Researcher: An arginine sits beside methionine, leucine and phenylalanine side chains at this site on the target, a bacterial ABC transporter ATP-binding protein.

The target sequence is: MTETSSKQSQGQSQSQSRSGKQVPLLKVENLSVEFGPKDRPIRVVNGVSFEIAAGGAVGIVGESGSGKSITSLATMGLIPMPPGRIAEGRVELEGVNLLELPRSKMPEIRGRDIAMIFQEPMSSLNPVMTIGDQIGEAIKLHQKSSREERRARIIELLKLVGMPDPEKRIEAYPHQFSGGMRQRVMIAMAVACNPKLLIADEPTTALDVTIQAQVLELMKKVRRELNTAVLLISHDLGVVADIAERVIVMYAGRVVEDGDVRTIFRNPGHPYTRGLLQSVPKLKDDRKRLYQIPGSVPLAGTVKQGCPFYARCGDRIDKCAQMMPPMFTLATRQKTACWVSAGATS

The starting minibinder, 88 residues long, is: MEKREDYKELFKYFVRYFKRLIKFDKANGEKYKKFAKKLEEKAEKVNDEEEFKKIMEELMELADEFGLPDYLKEFLKIFFAIFLAENR

Modelled complex:
């Protein structure tokens, strides 16, 4: 007879990670991108790190020349080599370092696991193909499916993006749609394979305010319904705040501020971030009078020492010209690369 | 001596890169084909450093007129910076 009163330690042995933390969907770690000759490199991305949780939303903000787009292109393996190269760092998708994959493997990732939307793609839909055919091509590239399965998926995607009468519209050509409906088709194409991550690079720039709002709401819907993580790249902090939970502020190839979106809006730690926030319209109808930060982003490779924002910074002190500030954690928990915000006085 | 060939090779990299991105960014492909053609036309004119600088400035203005995505404008700036660093 065996006793039944033995150990009661219950084995919830399945599922849990030994590290005590879930692996992020995307982990970018100390990423640096260089261009030009190896003996005289121009470093355009300098030690950039951030993470995106599965189903999460992160925004990267900065002016043109900040390195925000180069960062996203590096994660996709789209840096021209030569004259570009990854000087250091890791880009992990679900723990797999994409930078170590054979180049022949990256086309399998692009469109299947990571999709990308570019600025103002609407006028470039193929006018001689129906929208159903174009979406169907995106599916066929990455998935085995019957014609019936593909058609059902296309109709499902058209419903997702709010297309009326999708069974009829699947046979329509781009010219039969409004600009807003063409944008919805573009999003359907990007998410056709149910990607884990959607990278959107300036997806609302050059759109009127009504279409912009519709695109952002649709991206939120896609995130909710498909559990797709979003990386939003924009120069407009207001656009980022509408969808992202966390903001990465880039200037001159570096992260200068990193925090949750509410903290950044309430208490921007970096003078550059404050300037970007002043550029966000308080009234949507008064866009023409938006503040712009004086000066321009320095050309890559021209800032030799100190804070790269020094020449444009109204809060600068002598130390800023001489020493690059590290990322300080402020009392509000955001990280900022600013001597003054960390308490330096001279 | 070989500086004119270097300028033409740099523009060939620009053209190849844009054509590669056309395959990835299918939605913008026709706009980018037109820009790549303009880039090739301007590359035929490059003979010296002053012409290169002028053409790069013209390409930045043209990129704005074509409404190119910011990432492509960033690449144009990077290639301009490479040229300036190599000829300082």
């Amino acid at each position: 007879m065996t006793e039944t009163s033995s150990k009661q330690s219950q084995g919830q042995s399945q599922s849990q990670s030994r590290s005590g933390k879930q692996v992020p969907l995307l982990k970018v770690e100390n990423l640096s991108v260089e261009f030009g000759p190896k003996d005289r490199p121009i470093r355009v991305v300098n030690g950039v790190s951030f993470e995106i949780a599965a189903g999460g939303a992160v925004g990267i903000v900065g002016e043109s020349g900040s390195g925000k787009s180069i960062t996203s292109l590096a994660t996709m393996g789209l840096i021209p080599m030569p004259p570009g190269r990854i000087a250091e760092g890791r880009v992990e998708l679900e723990g797999v370092n994409l930078l170590e994959l054979p180049r022949s493997k990256m086309p399998e990732i692009r469109g299947r696991d990571i999709a990308m939307i570019f600025q103002e793609p609407m006028s470039s839909l193929n006018p001689v193909m129906t929208i159903g055919d174009q979406i169907g091509e995106a599916i066929k590239l990455h998935q085995k499916s019957s014609r019936e399965e593909r058609r059902a998926r296309i109709i499902e995607l058209l419903k997702l993006v709010g297309m009326p009468d999708p069974e009829k519209r699947i046979e329509a050509y781009p010219h039969q749609f409004s600009g807003g409906m063409r944008q919805r088709v573009m999003i359907a194409m990007a998410v056709a394979c149910n990607p884990k991550l959607l990278i959107a690079d300036e997806p609302t720039t050059a759109l009127d305010v009504t279409i912009q709002a519709q695109v952002l709401e649709l991206m939120k819907k896609v995130r909710r319904e498909l559990n797709t993580a979003v990386l939003l790249i924009s120069h407009d902090l207001g656009v980022v705040a509408d969808i992202a939970e966390r903001v990465i502020v880039m200037y001159a190839g570096r992260v200068v501020e990193d925090g949750d979106v509410r903290t950044i809006f309430r208490n921007p730690g970096h003078p550059y971030t404050r300037g970007l926030l002043q550029s966000v319209p308080k009234l949507k109808d008064d866009r023409k009078r938006l503040y712009q930060i004086p000066g321009s982003v320095p050309l890559a490779g021209t800032v030799k020492q100190g804070c790269p924002f020094y020449a444009r910074c109204g809060d600068r002190i002598d130390k800023c010209a001489q020493m690059m500030p590290p990322m300080f954690t402020l009392a509000t928990r955001q990280k900022t690369a600013c001597w003054v915000s960390a308490g330096a006085t001279s | 001596m070989e500086k004119r060939e270097d300028y033409k090779e740099l523009f060939k990299y620009f053209v190849r890169y844009f054509k590669r991105l056309i395959k990835f960014d299918k939605a913008n492909g026709e706009k980018y084909k037109k820009f790549a053609k303009k880039l090739e036309e301007k590359a035929e004119k490059v003979n010296d450093e002053e012409e290169f600088k002028k053409i790069m400035e013209e390409l930045m203005e043209l990129a704005d007129e074509f409404g190119l995505p910011d990432y492509l404008k960033e690449f144009l700036k990077i290639f301009f910076a490479i040229f300036l660093a190599e000829n300082r």

Modeller: All structures and outcomes here are computed, not measured. The binder meets the target mainly through helices 1 and 4. Each mutant is compared with the parent sequence, meaning the best design so far.

Researcher: If a mutant with Glu74Arg, Phe79Leu and Glu86Tyr were built, would it beat the starting binder?

Modeller: Probably not; it is predicted to fall far short. In helix 4, Glu74 hydrogen-bonds to the backbone of target Gly65, while Phe79 and Glu86 rest on target Pro83 and Pro37. The mutant has no reliable placement. Reversing the charge at position 74 may spoil that hydrogen bond, but the three mutations cannot be separated.

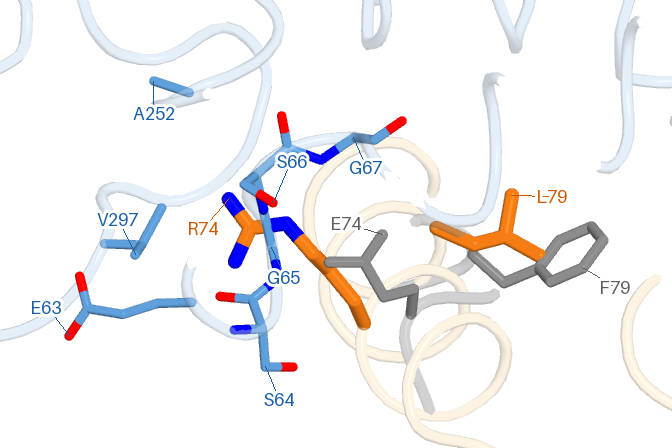
Glu74Arg and Phe79Leu are overlaid on the parent's pose, with old side chains gray, new ones orange and target residues, including Ser64 and Gly65, blue. In every panel, a dashed line is a polar contact in that particular model; the text goes by what most predictions agree on, which may be fewer bonds.

Researcher: Should Ala27Val, Glu74Asp and Glu86His go into affinity maturation?

Modeller: They are optional; predicted binding is about the same, so the parent stays. Loop residue 27 loses its backbone hydrogen bond to target Ser124, and His86 only grazes target Pro37. The shorter Asp74 bonds to target Ser64 instead of Gly65, perhaps an adequate substitute.

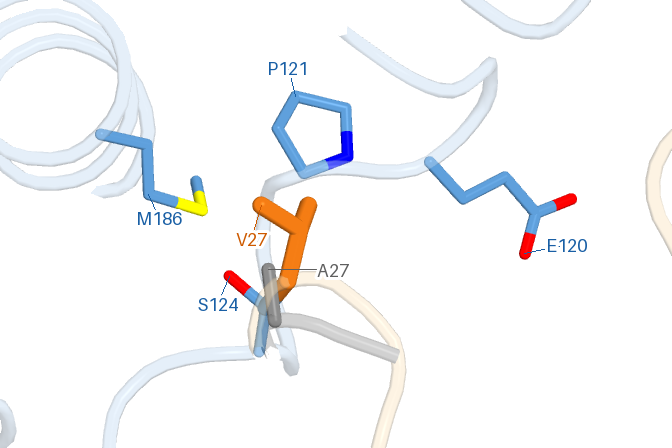
Ala27Val is shown with target Pro121, Ser124 and Met186.

Researcher: What does Glu30Arg do to binding?

Modeller: Nothing notable in the prediction, and it is not kept. This helix 2 position goes from no lasting contact to brushing target Pro127. Binder Lys31 gains a salt bridge with target Glu120, without evident benefit.

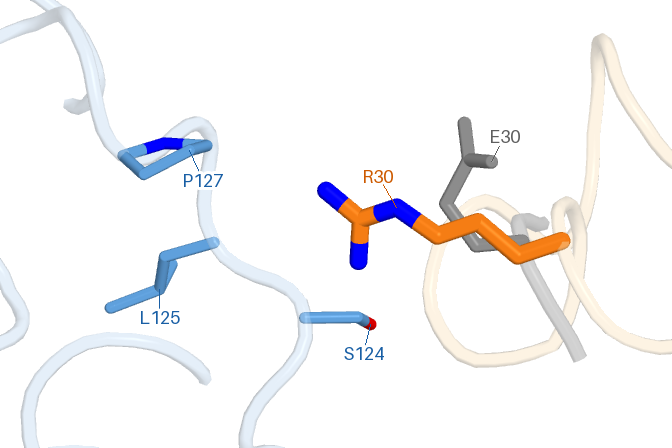
Glu30Arg is shown with target Ser124, Leu125 and Pro127.

Researcher: Do Ile82Val, Ala85Val and Glu86Ile make a better or a worse binder?

Modeller: A better one, by prediction, and this becomes the parent sequence. In helix 4, Ala85 hardly reaches target Arg40 and Ile42, whereas Val85 lies against both and hydrogen-bonds to Arg40 through its backbone. Val82 keeps target Phe35, Gly36 and Ile42 but loses Pro83, and Ile86 only skims target Pro37. The added nonpolar bulk at 85 is a plausible cause, though no mutant isolates it.

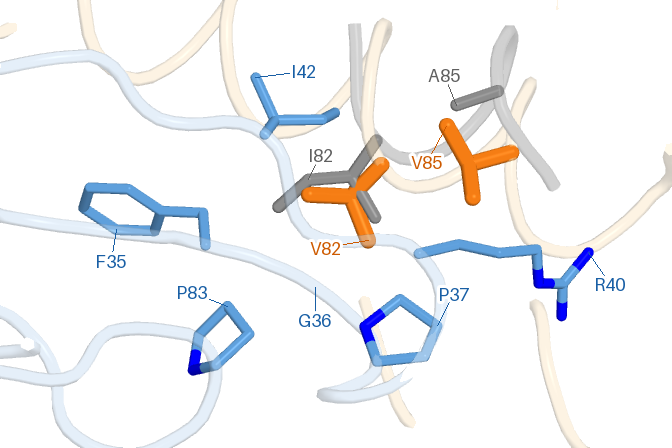
Ile82Val and Ala85Val are shown with target Phe35, Arg40 and Ile42.

Researcher: Does a mutant with Pro69Met, Phe75Leu and Val82Trp bind less or more avidly than the parent sequence?

Modeller: Far less avidly, as modelled, with no dependable bound arrangement. Loop residue Pro69 scarcely meets target Gln119, but Phe75 in helix 4 nestles among target Phe35, Ile70, Leu73 and Pro80. Leucine may underfill that space, tryptophan at 82 may crowd target Phe35, and losing proline may loosen the loop. Any of these could contribute.

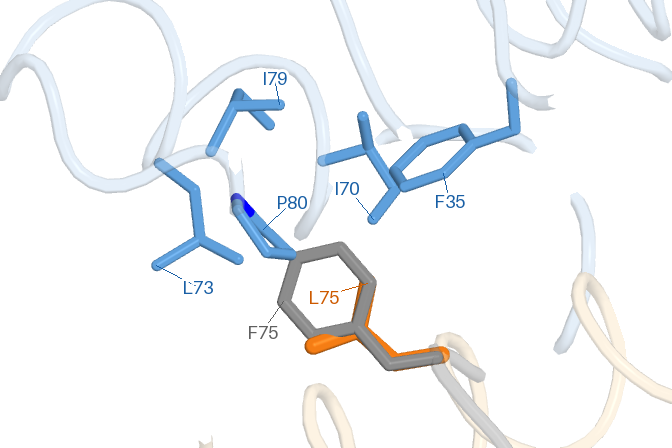
Phe75Leu is shown with target Phe35, Ile70, Leu73 and Pro80.

Researcher: Is it true, as my colleague thinks, that Ala27Thr binds more poorly than the parent sequence?

Modeller: No, computed binding is comparable, and the parent stays. Ala27 bonds to target Ser124 and touches Met186. Thr27 instead makes a backbone-to-backbone hydrogen bond with target Leu125 and touches Met189, while binder Asn28 loses target Pro121. It looks like an even exchange.

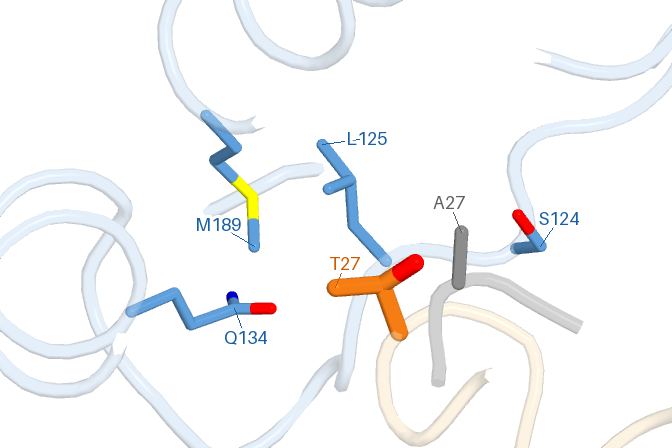
Ala27Thr is shown with target Ser124, Leu125 and Met189, the parent overlaid on the mutant's pose.

Researcher: Would a mutant with Tyr71Leu and Glu74Met beat the parent sequence?

Modeller: Probably not; it is expected to do far worse, and it cannot be placed with confidence. In helix 4, the Tyr71 ring lies against target Leu73 and Phe118. Leucine removes that ring, and methionine lacks the carboxylate that Glu74 offers target Gly65. Either loss, or both, may be responsible.

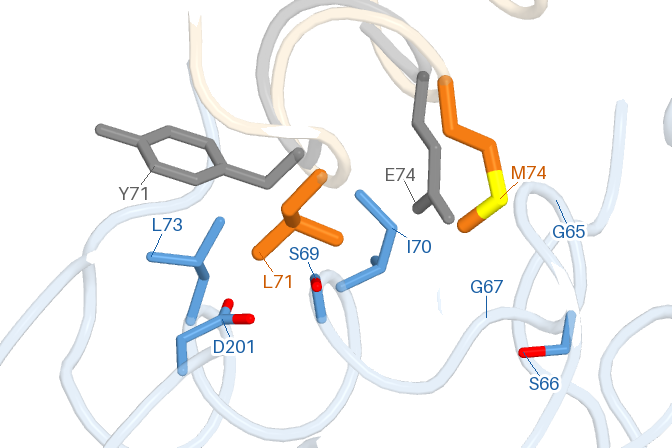
Tyr71Leu and Glu74Met are overlaid on the parent's pose near target Gly65, Ser69 and Leu73.

Researcher: Should Asp25Leu, Lys31Glu and Ile78Val be taken forward?

Modeller: No; they weaken predicted binding. Loop residue 25 still touches target Phe118. In helix 2, Lys31 rests on target Pro121, whereas Glu31 bonds to target Ser123 but sits near Glu120, which may repel it. In helix 4, the smaller Val78 keeps target Phe35 and Val44 but loses Ile70. The binder also shifts, and its Tyr71 loses target Leu73, so the cause is hard to assign.

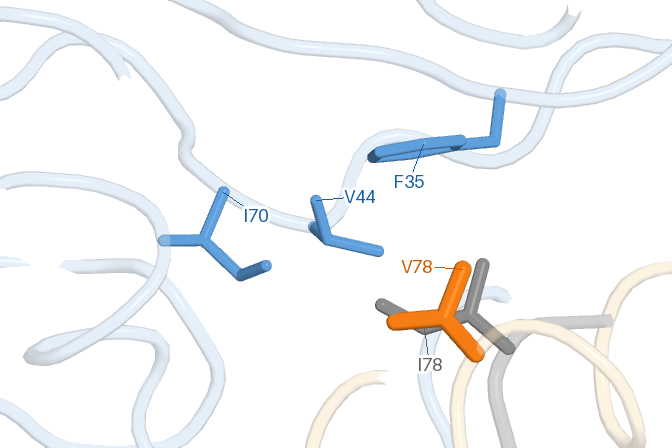
Ile78Val is shown with target Phe35, Val44 and Ile70.

Researcher: What does Asp70Asn do to binding?

Modeller: Predicted binding holds steady, so the parent is unchanged. Asp70 in helix 4 lies near the similarly charged target Glu202. Asparagine removes that pairing, and its backbone bonds to target Gln119. The repulsion apparently costs little.

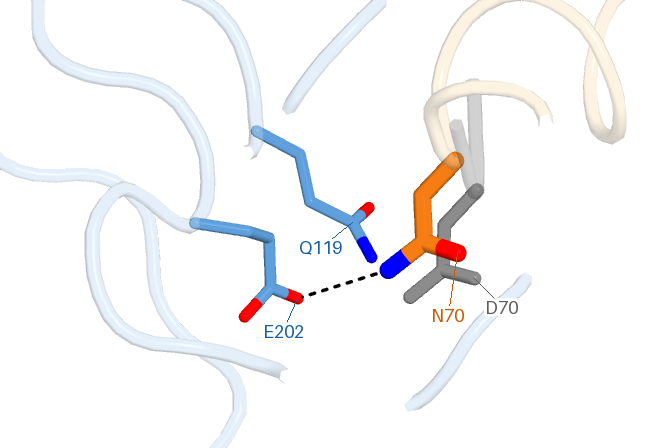
Asp70Asn is shown with target Gln119 and Glu202.

Researcher: Does Phe24Glu make a better or a worse binder?

Modeller: A far worse one, by prediction. Phe24 in helix 1 sits against target Met76, Leu78, Arg110, Met116 and Phe118, and the mutant has no trustworthy fit. Burying a charge in that mostly nonpolar pocket is probably too costly, even with an arginine nearby.

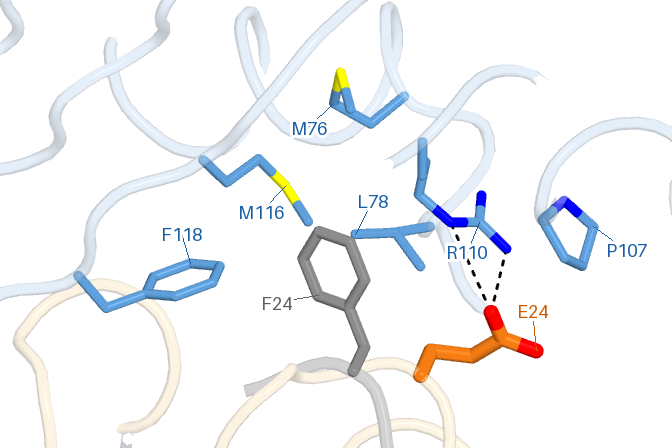
Phe24Glu is shown with target Met76, Leu78, Arg110, Met116 and Phe118.

Researcher: Does the Tyr71Phe mutant bind less or more avidly?

Modeller: More avidly, as modelled, and it becomes the parent sequence. The ring still meets target Leu73 and Phe118, and dropping the hydroxyl may spare the cost of burying a polar group. In helix 1, binder Leu10 gains target Pro83, Tyr17 gains target Ile79, and Arg20 bonds to the backbone of target Gly77. Binder Asn28 and Lys31 lose target Pro121, and binder Ile78 loses target Ile70.

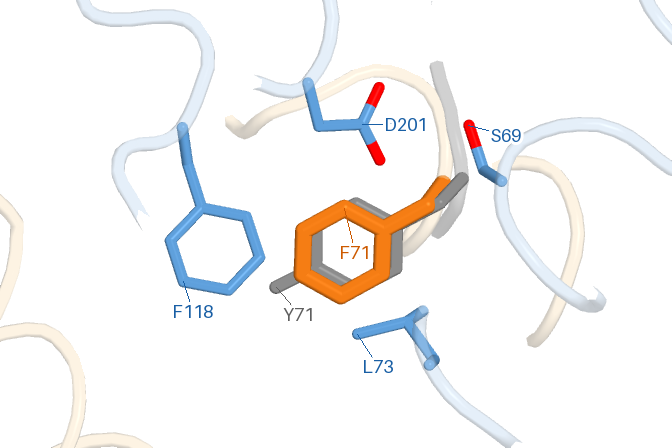
Tyr71Phe is shown with target Ser69, Leu73, Phe118 and Asp201.

Researcher: My colleague thinks Phe75Trp binds more poorly than the parent sequence. Is that so?

Modeller: Yes, predicted binding is far weaker. Phe75 contacts target Phe35, Ile70, Leu73, Ile79 and Pro80. Tryptophan keeps only Phe35 and Pro80 of these and adds Pro83, which binder Phe79 loses. The larger ring seems unable to settle into the same hollow.

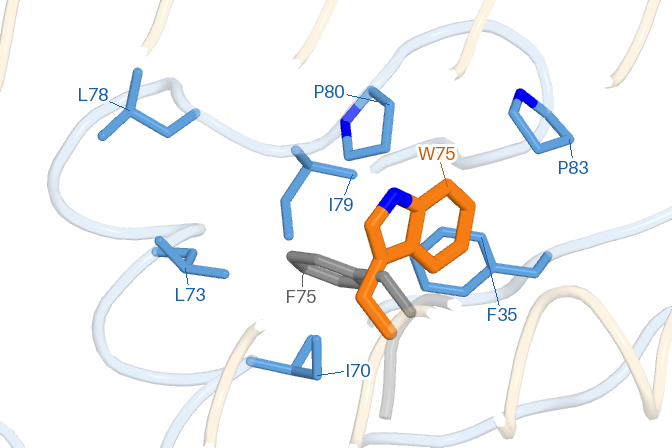
Phe75Trp is shown with target Phe35, Ile70, Leu73, Pro80 and Pro83.

Researcher: If Tyr13Trp and Ala27Arg were combined, would they beat the parent sequence?

Modeller: Probably not; the prediction is far worse. Trp13 in helix 1 keeps tyrosine's contacts with target Pro82 and Pro83. Arg27 loses the hydrogen bonds to target Ser124 and finds no stable partner, and binder Leu10, Tyr17 and Asp25 also lose contacts. Valine and threonine appear tolerated at 27, so arginine's length or charge may matter, but so may the bulk of Trp13.

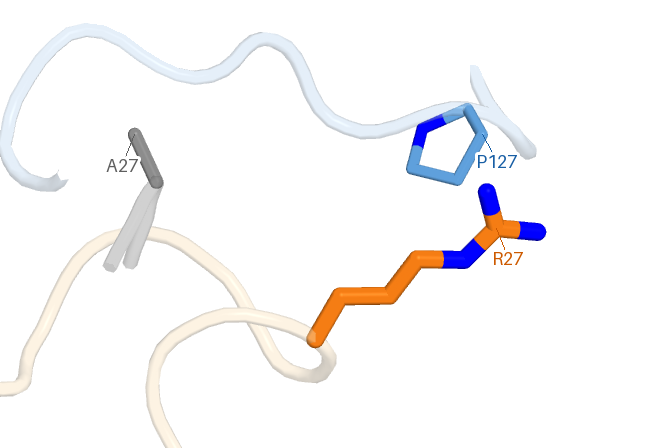
Ala27Arg is shown with target Pro127, the parent overlaid on the mutant's pose.

Researcher: Should Arg20Leu and Ala36Leu go into affinity maturation?

Modeller: Yes; they improve predicted binding, and this becomes the parent sequence. Arg20 in helix 1 bonds to target Gly77 but lies near the target's positive Arg103 and Arg110. Leucine gives up the bond, removes the charge and leans on target Leu78, plausibly a good trade. Position 36 in helix 2 makes no steady contact either way, though it could help through the binder's fold.

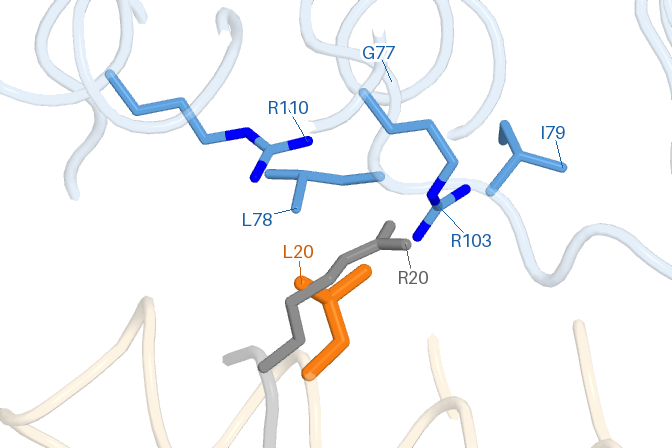
Arg20Leu is shown with target Gly77, Leu78, Arg103 and Arg110.

Researcher: What do Lys26Arg and Phe80Lys do to binding?

Modeller: Nothing notable is predicted, and neither is kept. Loop residue Lys26 just brushes target Ser124, while Arg26 forms a salt bridge with target Glu137 and touches Leu141. Position 80 in helix 4 has no lasting contact before or after. The new contacts do not explain the flat result.

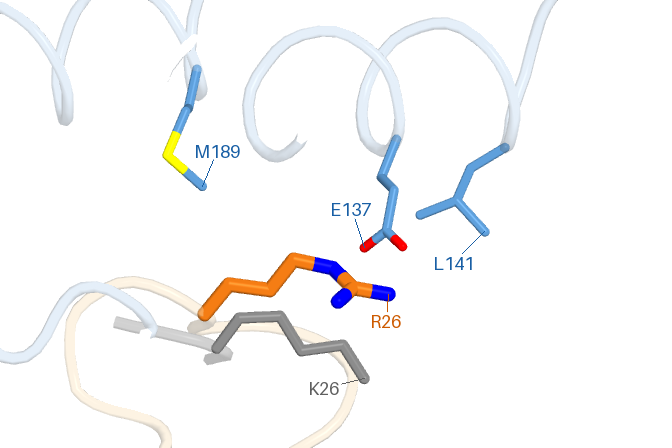
Lys26Arg is shown with target Glu137, Leu141 and Met189.

Researcher: Does Phe24Lys give a better or a worse binder?

Modeller: A far worse one, as computed, with no credible bound position. The ring that fills the pocket around target Met76, Leu78 and Phe118 is gone. Since both charges fail here, the pocket probably needs nonpolar bulk.

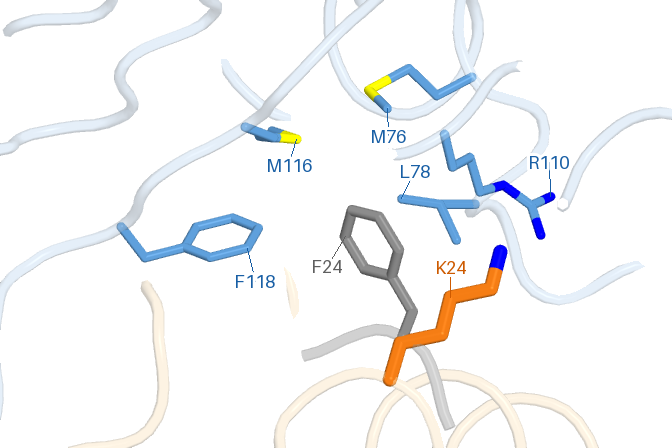
Phe24Lys is overlaid on the parent's pose among target Met76, Leu78, Arg110 and Phe118.

Researcher: Which design is best overall?

Modeller: The one carrying Arg20Leu, Ala36Leu, Tyr71Phe, Ile82Val, Ala85Val and Glu86Ile. It is predicted to bind far better than the start, with a confidently modelled interface.

Its sequence is: MEKREDYKELFKYFVRYFKLLIKFDKANGEKYKKFLKKLEEKAEKVNDEEEFKKIMEELMELADEFGLPDFLKEFLKIFFAVFLVINR

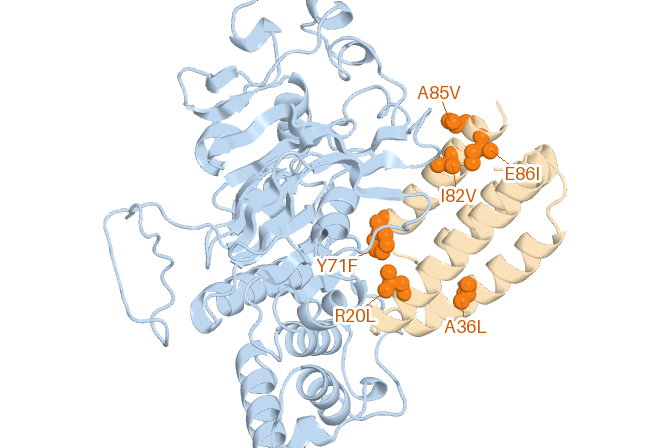
The final complex shows the target in pale blue and the binder in pale orange, with side chains that differ from the start as orange spheres.

Researcher: What does this target want from a binder?

Modeller: The predictions favor a nonpolar face built around three phenylalanines. Binder Phe24 fills the pocket at target Met76, Leu78 and Met116; Phe71 covers target Leu73 and Phe118; and Phe75 fits among target Phe35, Ile70 and Pro80. Binder Tyr13, Tyr17 and Phe79 lie along the target's proline-rich loop, and binder Ile78 meets target Phe35 and Val44.

They also favor leucine at binder position 20 and valines at 82 and 85, though each arrives with other mutations. An acidic residue at 74 seems to suit target Ser64 and Gly65, and modest side chains suit position 27. They argue against charge at 24 and tryptophan at 75. Less certainly, because the evidence comes from combined mutations, they disfavor leucine at 71 or 75, tryptophan at 13 or 82, arginine at 27, and an acid near target Glu120. Extra salt bridges at the rim bring no predicted gain.